User: Which surface of this Vibrio DUF429 domain-containing protein does my 82-residue minibinder cover?

Target: MRYLGIDGCKAGWVVWLLNGGTPSFQIVTSLSNIADVLTQSRALIDIPIGFSDSAQPDRLCDKAARKFLAPKRGSSVFPVPCKEAAYAETYQQACQINMEQLGKKLSKQTWYILPKVREVDALLRQYPKVMLRESHPEVVFKALNKQPLSHSKKTIEGREERLTILNHYCPEWISVLTDSIEQTKRSEAQPDDLIDAFALMFIASKWLQLSTLPETKASLDNEIVYWQAN

Starting binder: MSEEERERKRRALRNFILYLNARRYRRRRRRRGEEIDEEGEEAFERKSKFEEERKKGILEYVKEDPKFKKEYDKRMKKYKAQ

In silico complex, binder last:
Amino acid sequence: MRYLGIDGCKAGWVVWLLNGGTPSFQIVTSLSNIADVLTQSRALIDIPIGFSDSAQPDRLCDKAARKFLAPKRGSSVFPVPCKEAAYAETYQQACQINMEQLGKKLSKQTWYILPKVREVDALLRQYPKVMLRESHPEVVFKALNKQPLSHSKKTIEGREERLTILNHYCPEWISVLTDSIEQTKRSEAQPDDLIDAFALMFIASKWLQLSTLPETKASLDNEIVYWQAN
Amino acid sequence: MSEEERERKRRALRNFILYLNARRYRRRRRRRGEEIDEEGEEAFERKSKFEEERKKGILEYVKEDPKFKKEYDKRMKKYKAQ
């Protein structure tokens, strides 16, 4: 079985692959470039799948993820707009639509991820049987660590902290990850993009044991998945 | 000294420090009462045996290469201060 961890980056997407043996990565400009691999894989991705609506103006998975992350890093879970706002041509139009439907405007942070949100939404419409589920690296790392993390992923200390957590679970793979950070131009991807995608690939390998946020959900509800380490 | 040799020494030290961080992290988790399964213990024991052999090589580089010794001392001071 193939397992993928996928995270956004400046050049497009970091994709880590596990298919028995040593994991490998690539950077792609579009997920359509790896559609054949995606149709043969169990994949986790750090981008919202599914939209808010008037019945659920704040996705239940986002509320659960922020609660799970408290007291730290809940702000890393960005509010997701309604679908019409996500497809608006301008930030002003998106904010107007979202205010009308959900009673709130969009942050600029949310606006800047919407091209990737739309890319994934379109991919899943074209390939509805692809096994692609939303995860969140901060949720994943907290669950692996069983304690709040001390440092932001944007600092050297935070990078070391996350590498230490992964080295605890994947001691034979950590050099592959650290080599990838050295091999990758910062204009293509940041170290935290590679680390986050790797963490998602690792917990994707636990596919049959993944937990959901919310813990109890209807089959059509949006979700954020993670692995509750023993 | 070739660029390949310098890079090999740098990677060896990087990997050894990562191992020391992970070893300390596992000790902290054990002190919290967390269980570690038999498979996980065996994997880390294999890593530990490998890294003790790596340490011997690193210490030879320290004796023979003053620039490497400076980097080694800097990295170990940081590790011990944590």

Reply: A mostly helical patch from target E160 to E182, plus the nearby stretch from L144 to Q147. Every structure and outcome here comes from computation, with no affinity measured.

User: The starting design is the reference. Binder G40 in helix 2 has no steady contact, while R46 in helix 2 and K78 in helix 3 form salt bridges with target E172 and E160. Is G40A/R46S/K78A a help, a hindrance, or neither?

Reply: A predicted help, so this candidate becomes the reference. Both bridges go, but A40 rests against target Y169, binder A43 meets P171, and binder E39 pairs with K206. Added packing may explain the gain, though no single mutation can take credit.

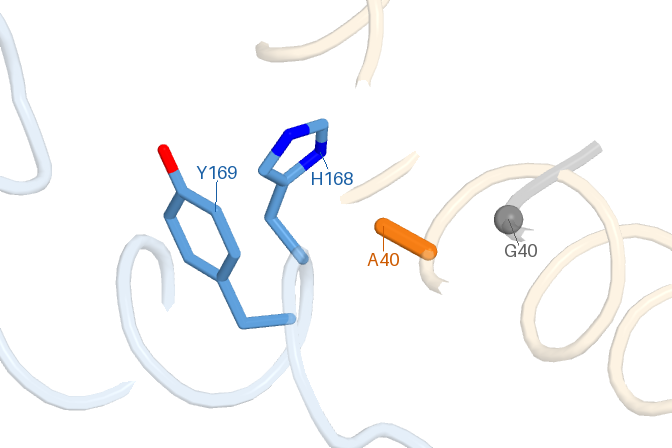
G40A beside target H168 and Y169, with the old residue gray, the new orange and the target's residues blue. These views use one predicted model apiece and draw its polar contacts as dashes; a bond that most other predictions lack is treated as absent in the text.

User: Binder K47 in helix 2 lies against target P171. Is K47A an upgrade?

Reply: Yes, a computed upgrade, and it carries forward. Alanine keeps that contact, and a small nonpolar group probably suits the proline ring better than a long charged chain.

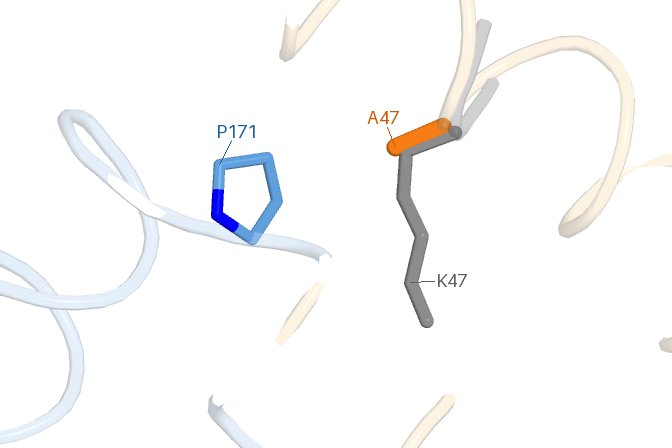
K47A next to target P171.

User: Binder R29 in helix 1 hydrogen-bonds to target Y169 and the L144 backbone, near the like-charged K146. Binder loop residue E35 grazes N230, and E39 in helix 2 pairs with K206. Does R29Q/E35D/E39A leave binding increased, decreased, or unchanged?

Reply: Greatly decreased, in the prediction. Q29 only brushes target N145, D35 grazes K146 and N230, and A39 has no steady partner. Losing the hydrogen bonds and salt bridge together is the likely cost.

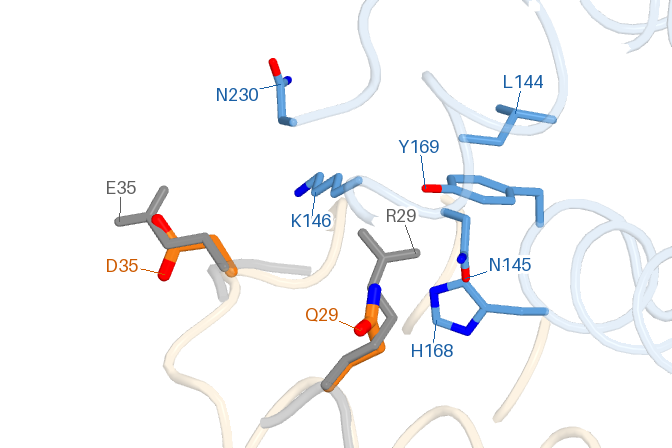
R29Q and E35D with target L144, N145, K146, H168, Y169 and N230.

User: Binder A47 sits against target P171. What is your verdict on A47M?

Reply: A large predicted hindrance. Methionine still touches P171, but binder L18 loses its packing against target L163. Since alanine beats both lysine and methionine, this spot seems to have little room.

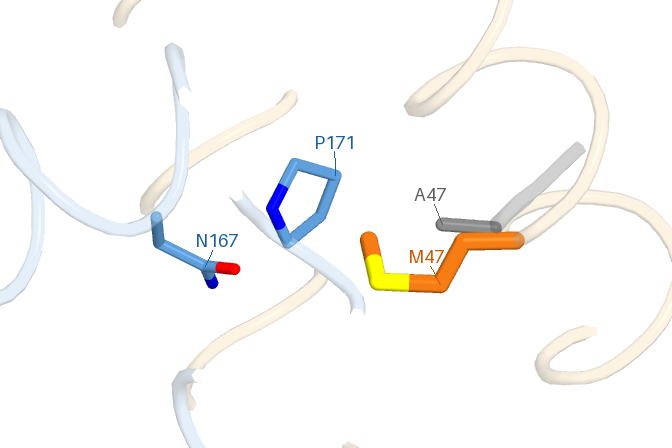
A47M near target N167 and P171.

User: Binder N15 in helix 1 lightly touches target S175 and T178. Is N15Y an upgrade over the reference?

Reply: No, it is modelled as a steep downgrade. Tyrosine leans on S175 and hydrogen-bonds to target D179, but binder R14 loses its hydrogen bond to T178. The ring may disturb a more valuable neighbor.

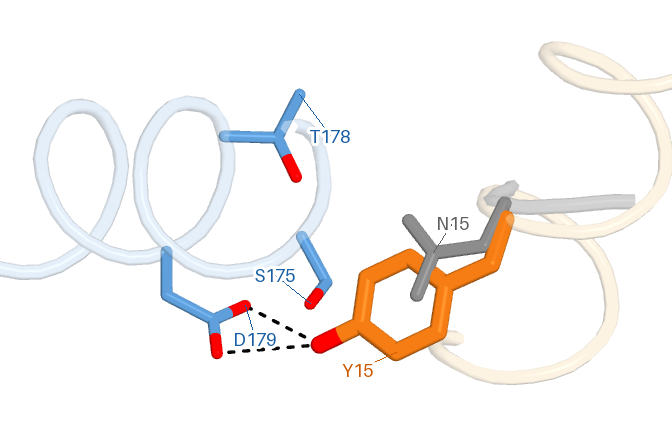
N15Y with target S175, T178 and D179.

User: In binder helix 1, N21 rests on target T164, R26 packs against and hydrogen-bonds to H168, and R32 skims N145 and Q147. How do you classify binding with N21H/R26L/R32Y?

Reply: Predicted to be sharply decreased. The binder cannot be placed reliably, so its new contacts are unknown. Removing the bond to H168 could contribute, but this candidate does not separate the mutations.

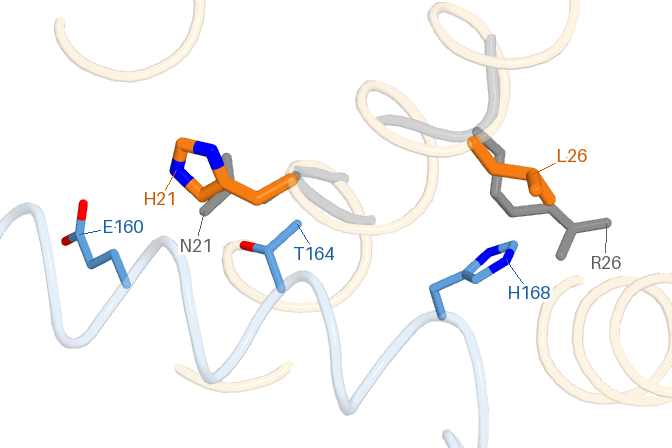
R26L and N21H laid onto the reference pose, with target E160, T164 and H168.

User: Binder R11 in helix 1 just reaches target D179 and E182. Does R11W help or hinder?

Reply: It is expected to hinder greatly. Tryptophan only grazes target S175, while binder L18 loses L163 and binder R26 loses its hydrogen bond to H168. A bulky neutral ring beside this acidic patch may shift the helix.

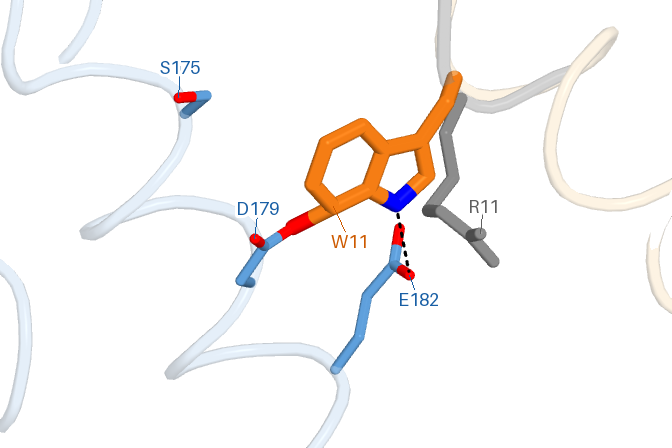
R11W near target S175, D179 and E182.

User: Binder A22 in helix 1 nestles against target N167. Is A22Q an upgrade?

Reply: No, a major computed downgrade, with no dependable binding arrangement. The helices probably approach too closely here to admit glutamine.

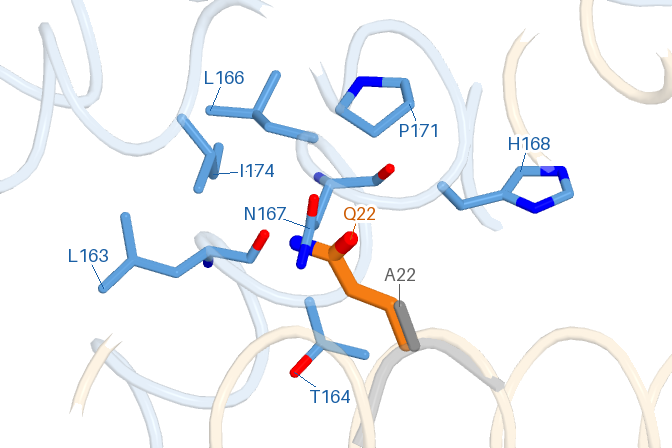
A22Q laid onto the reference pose, with target residues including L163, T164, N167 and H168.

User: Binder S46 has no steady target contact. Is binding increased, decreased, or unchanged by S46R?

Reply: Increased, by prediction, and this becomes the reference. Arginine restores the salt bridge to target E172, while binder N15 gains packing against S175 and binder F44 against P171. This suggests the first candidate improves despite R46S.

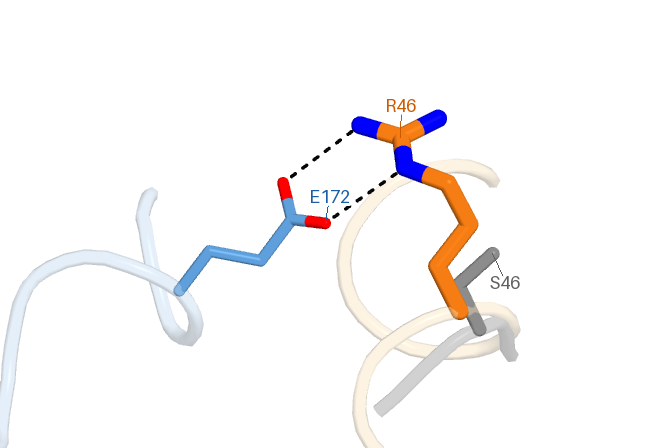
S46R beside target E172.

User: In binder helix 1, R10 pairs with target E182, Y25 hydrogen-bonds to N145 while lying across T164, I165 and H168, and R32 skims N145 and Q147. Your verdict on R10Y/Y25F/R32Y?

Reply: A severe hindrance, as modelled. Neither new tyrosine finds a steady partner, and F25 keeps its packing but lacks the hydroxyl that bonds to N145. Binder R26, I36 and F44 also lose interactions, although N21 and R29 gain some packing. The missing polar links plausibly matter, but their shares are unresolved.

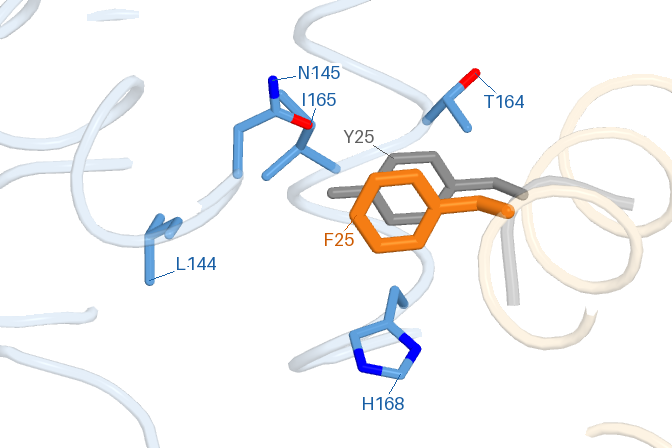
Y25F among target L144, N145, T164, I165 and H168.

User: Binder R26 both packs against and hydrogen-bonds to target H168. Is R26V an upgrade?

Reply: No, a large predicted downgrade. Valine makes no steady contact, and the binder sits differently. This short, branched side chain cannot supply the hydrogen bond and probably lacks the reach to pack.

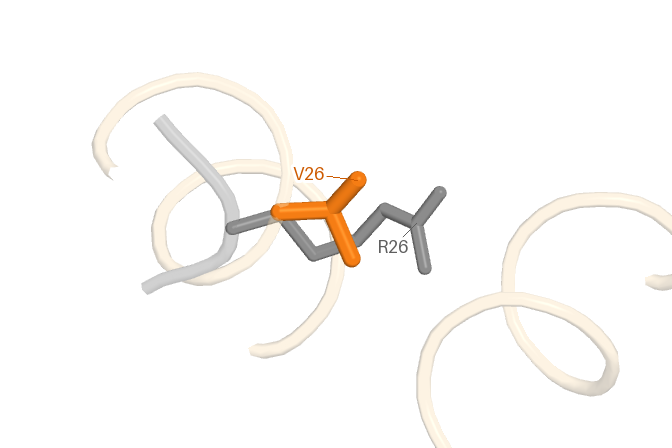
R26V, with the reference binder laid onto the new pose and no target residue close enough to draw.

User: Binder A40 rests against target Y169. How do you classify A40F?

Reply: Computed binding is much decreased, and no trustworthy placement emerges. A gap that accepts a methyl group probably cannot hold a phenyl ring.

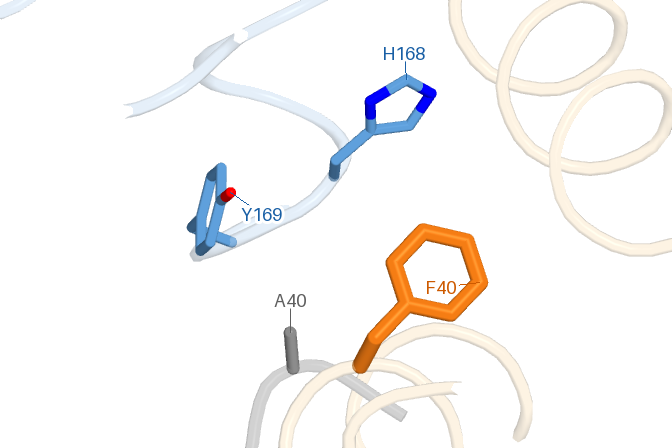
A40F beside target H168 and Y169.

User: Binder E39 forms a salt bridge with target K206. Is E39D a help, a hindrance, or neither?

Reply: Neither, really, in the prediction, so the reference keeps E39. Aspartate preserves the bridge, and binder D37 gains contact with target W227. Charge appears to matter more than length here.

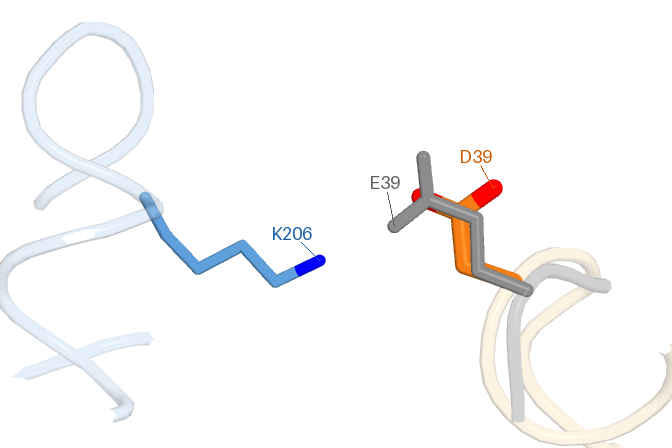
E39D next to target K206.

User: Back at binder R26, with its packing and hydrogen bond to target H168, is R26L alone an upgrade?

Reply: No, it is modelled as far worse. Leucine touches H168 without the hydrogen bond, while binder I36 loses H168 and binder F44 loses P171. Together with valine, this suggests the position needs arginine's reach and polar tip.

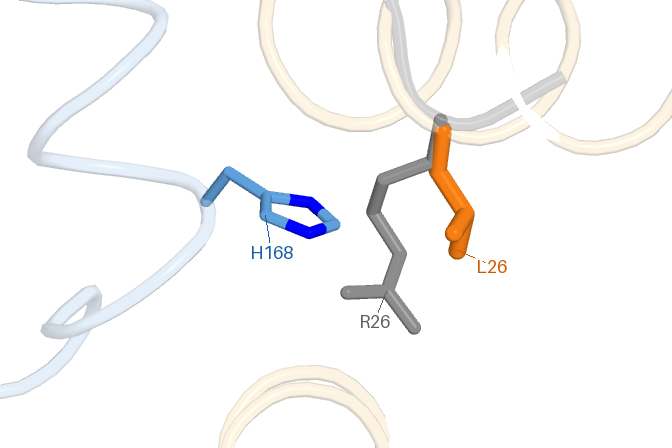
R26L beside target H168.

User: In binder helix 1, R10 pairs with target E182, while R14 bridges to D179 and E182 and both packs against and hydrogen-bonds to T178. Binder loop residue E34 brushes N145, K146 and Q147. How do you classify R10D/R14E/E34Q?

Reply: Predicted binding is decreased. D10 has no steady contact, E14 faces the like-charged E182, and Q34 keeps the same light contacts. Charge reversal at the acidic patch is the likely cause, perhaps softened by a new bridge from binder R11 to D179.

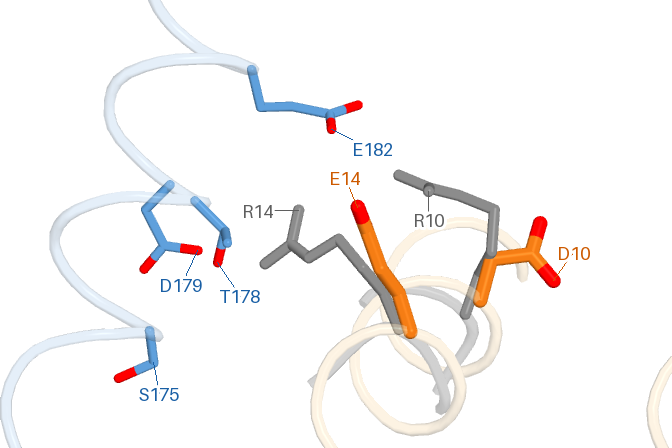
R14E and R10D with target S175, T178, D179 and E182.

User: Binder R54 in helix 2 has no steady target contact. What is your verdict on R54E?

Reply: A large predicted hindrance, leaving the binder's placement uncertain. The contacts do not explain this result.

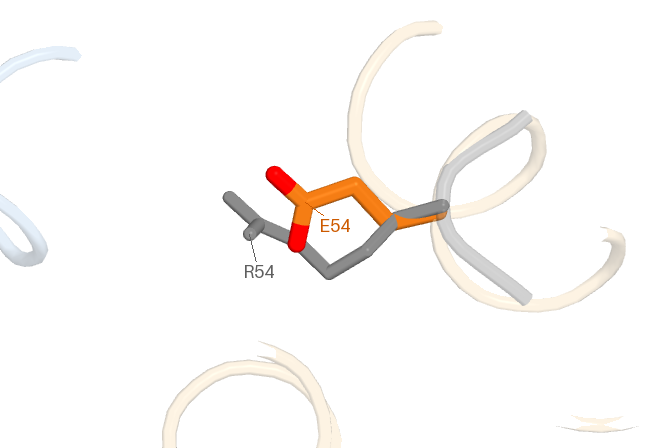
R54E, with no target residue close enough to draw.

User: Which design is best overall?

Reply: The one carrying G40A/K47A/K78A, with R46 restored. It is predicted to bind far better than the start, and its interface is modelled with confidence.

Final binder: MSEEERERKRRALRNFILYLNARRYRRRRRRRGEEIDEEAEEAFERASKFEEERKKGILEYVKEDPKFKKEYDKRMKAYKAQ

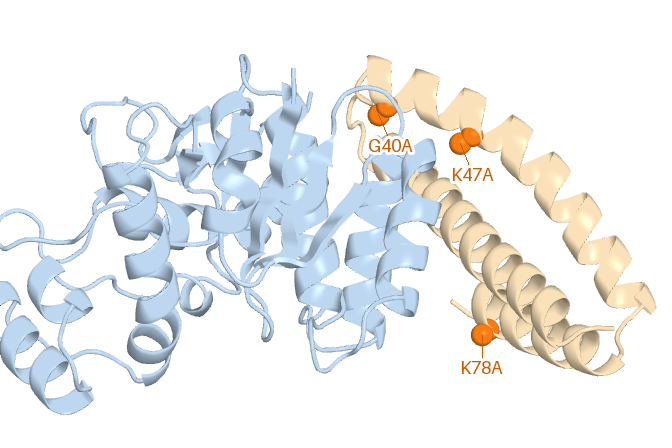
The whole final complex, with the target pale blue, the binder pale orange and side chains that differ from the start as orange spheres.

User: What does this target want from a binder?

Reply: The predictions favor complementary charges around a closely fitting center. Binder R10 and R14 face the target's D179 and E182 patch, R46 pairs with E172, and either acidic residue at binder position 39 serves K206.

In the center, they favor alanine at binder positions 22, 40 and 47, against target N167, Y169 and P171, with binder L18 packing against L163. Binder Y25, R26 and R29 supply hydrogen bonds around target N145, H168 and Y169, though only R26 is tested alone.

They disfavor enlarging those alanines, placing bulky rings at binder positions 11 or 15, trading R26 for a nonpolar residue, and reversing the charge at R54 or at R10 and R14 together.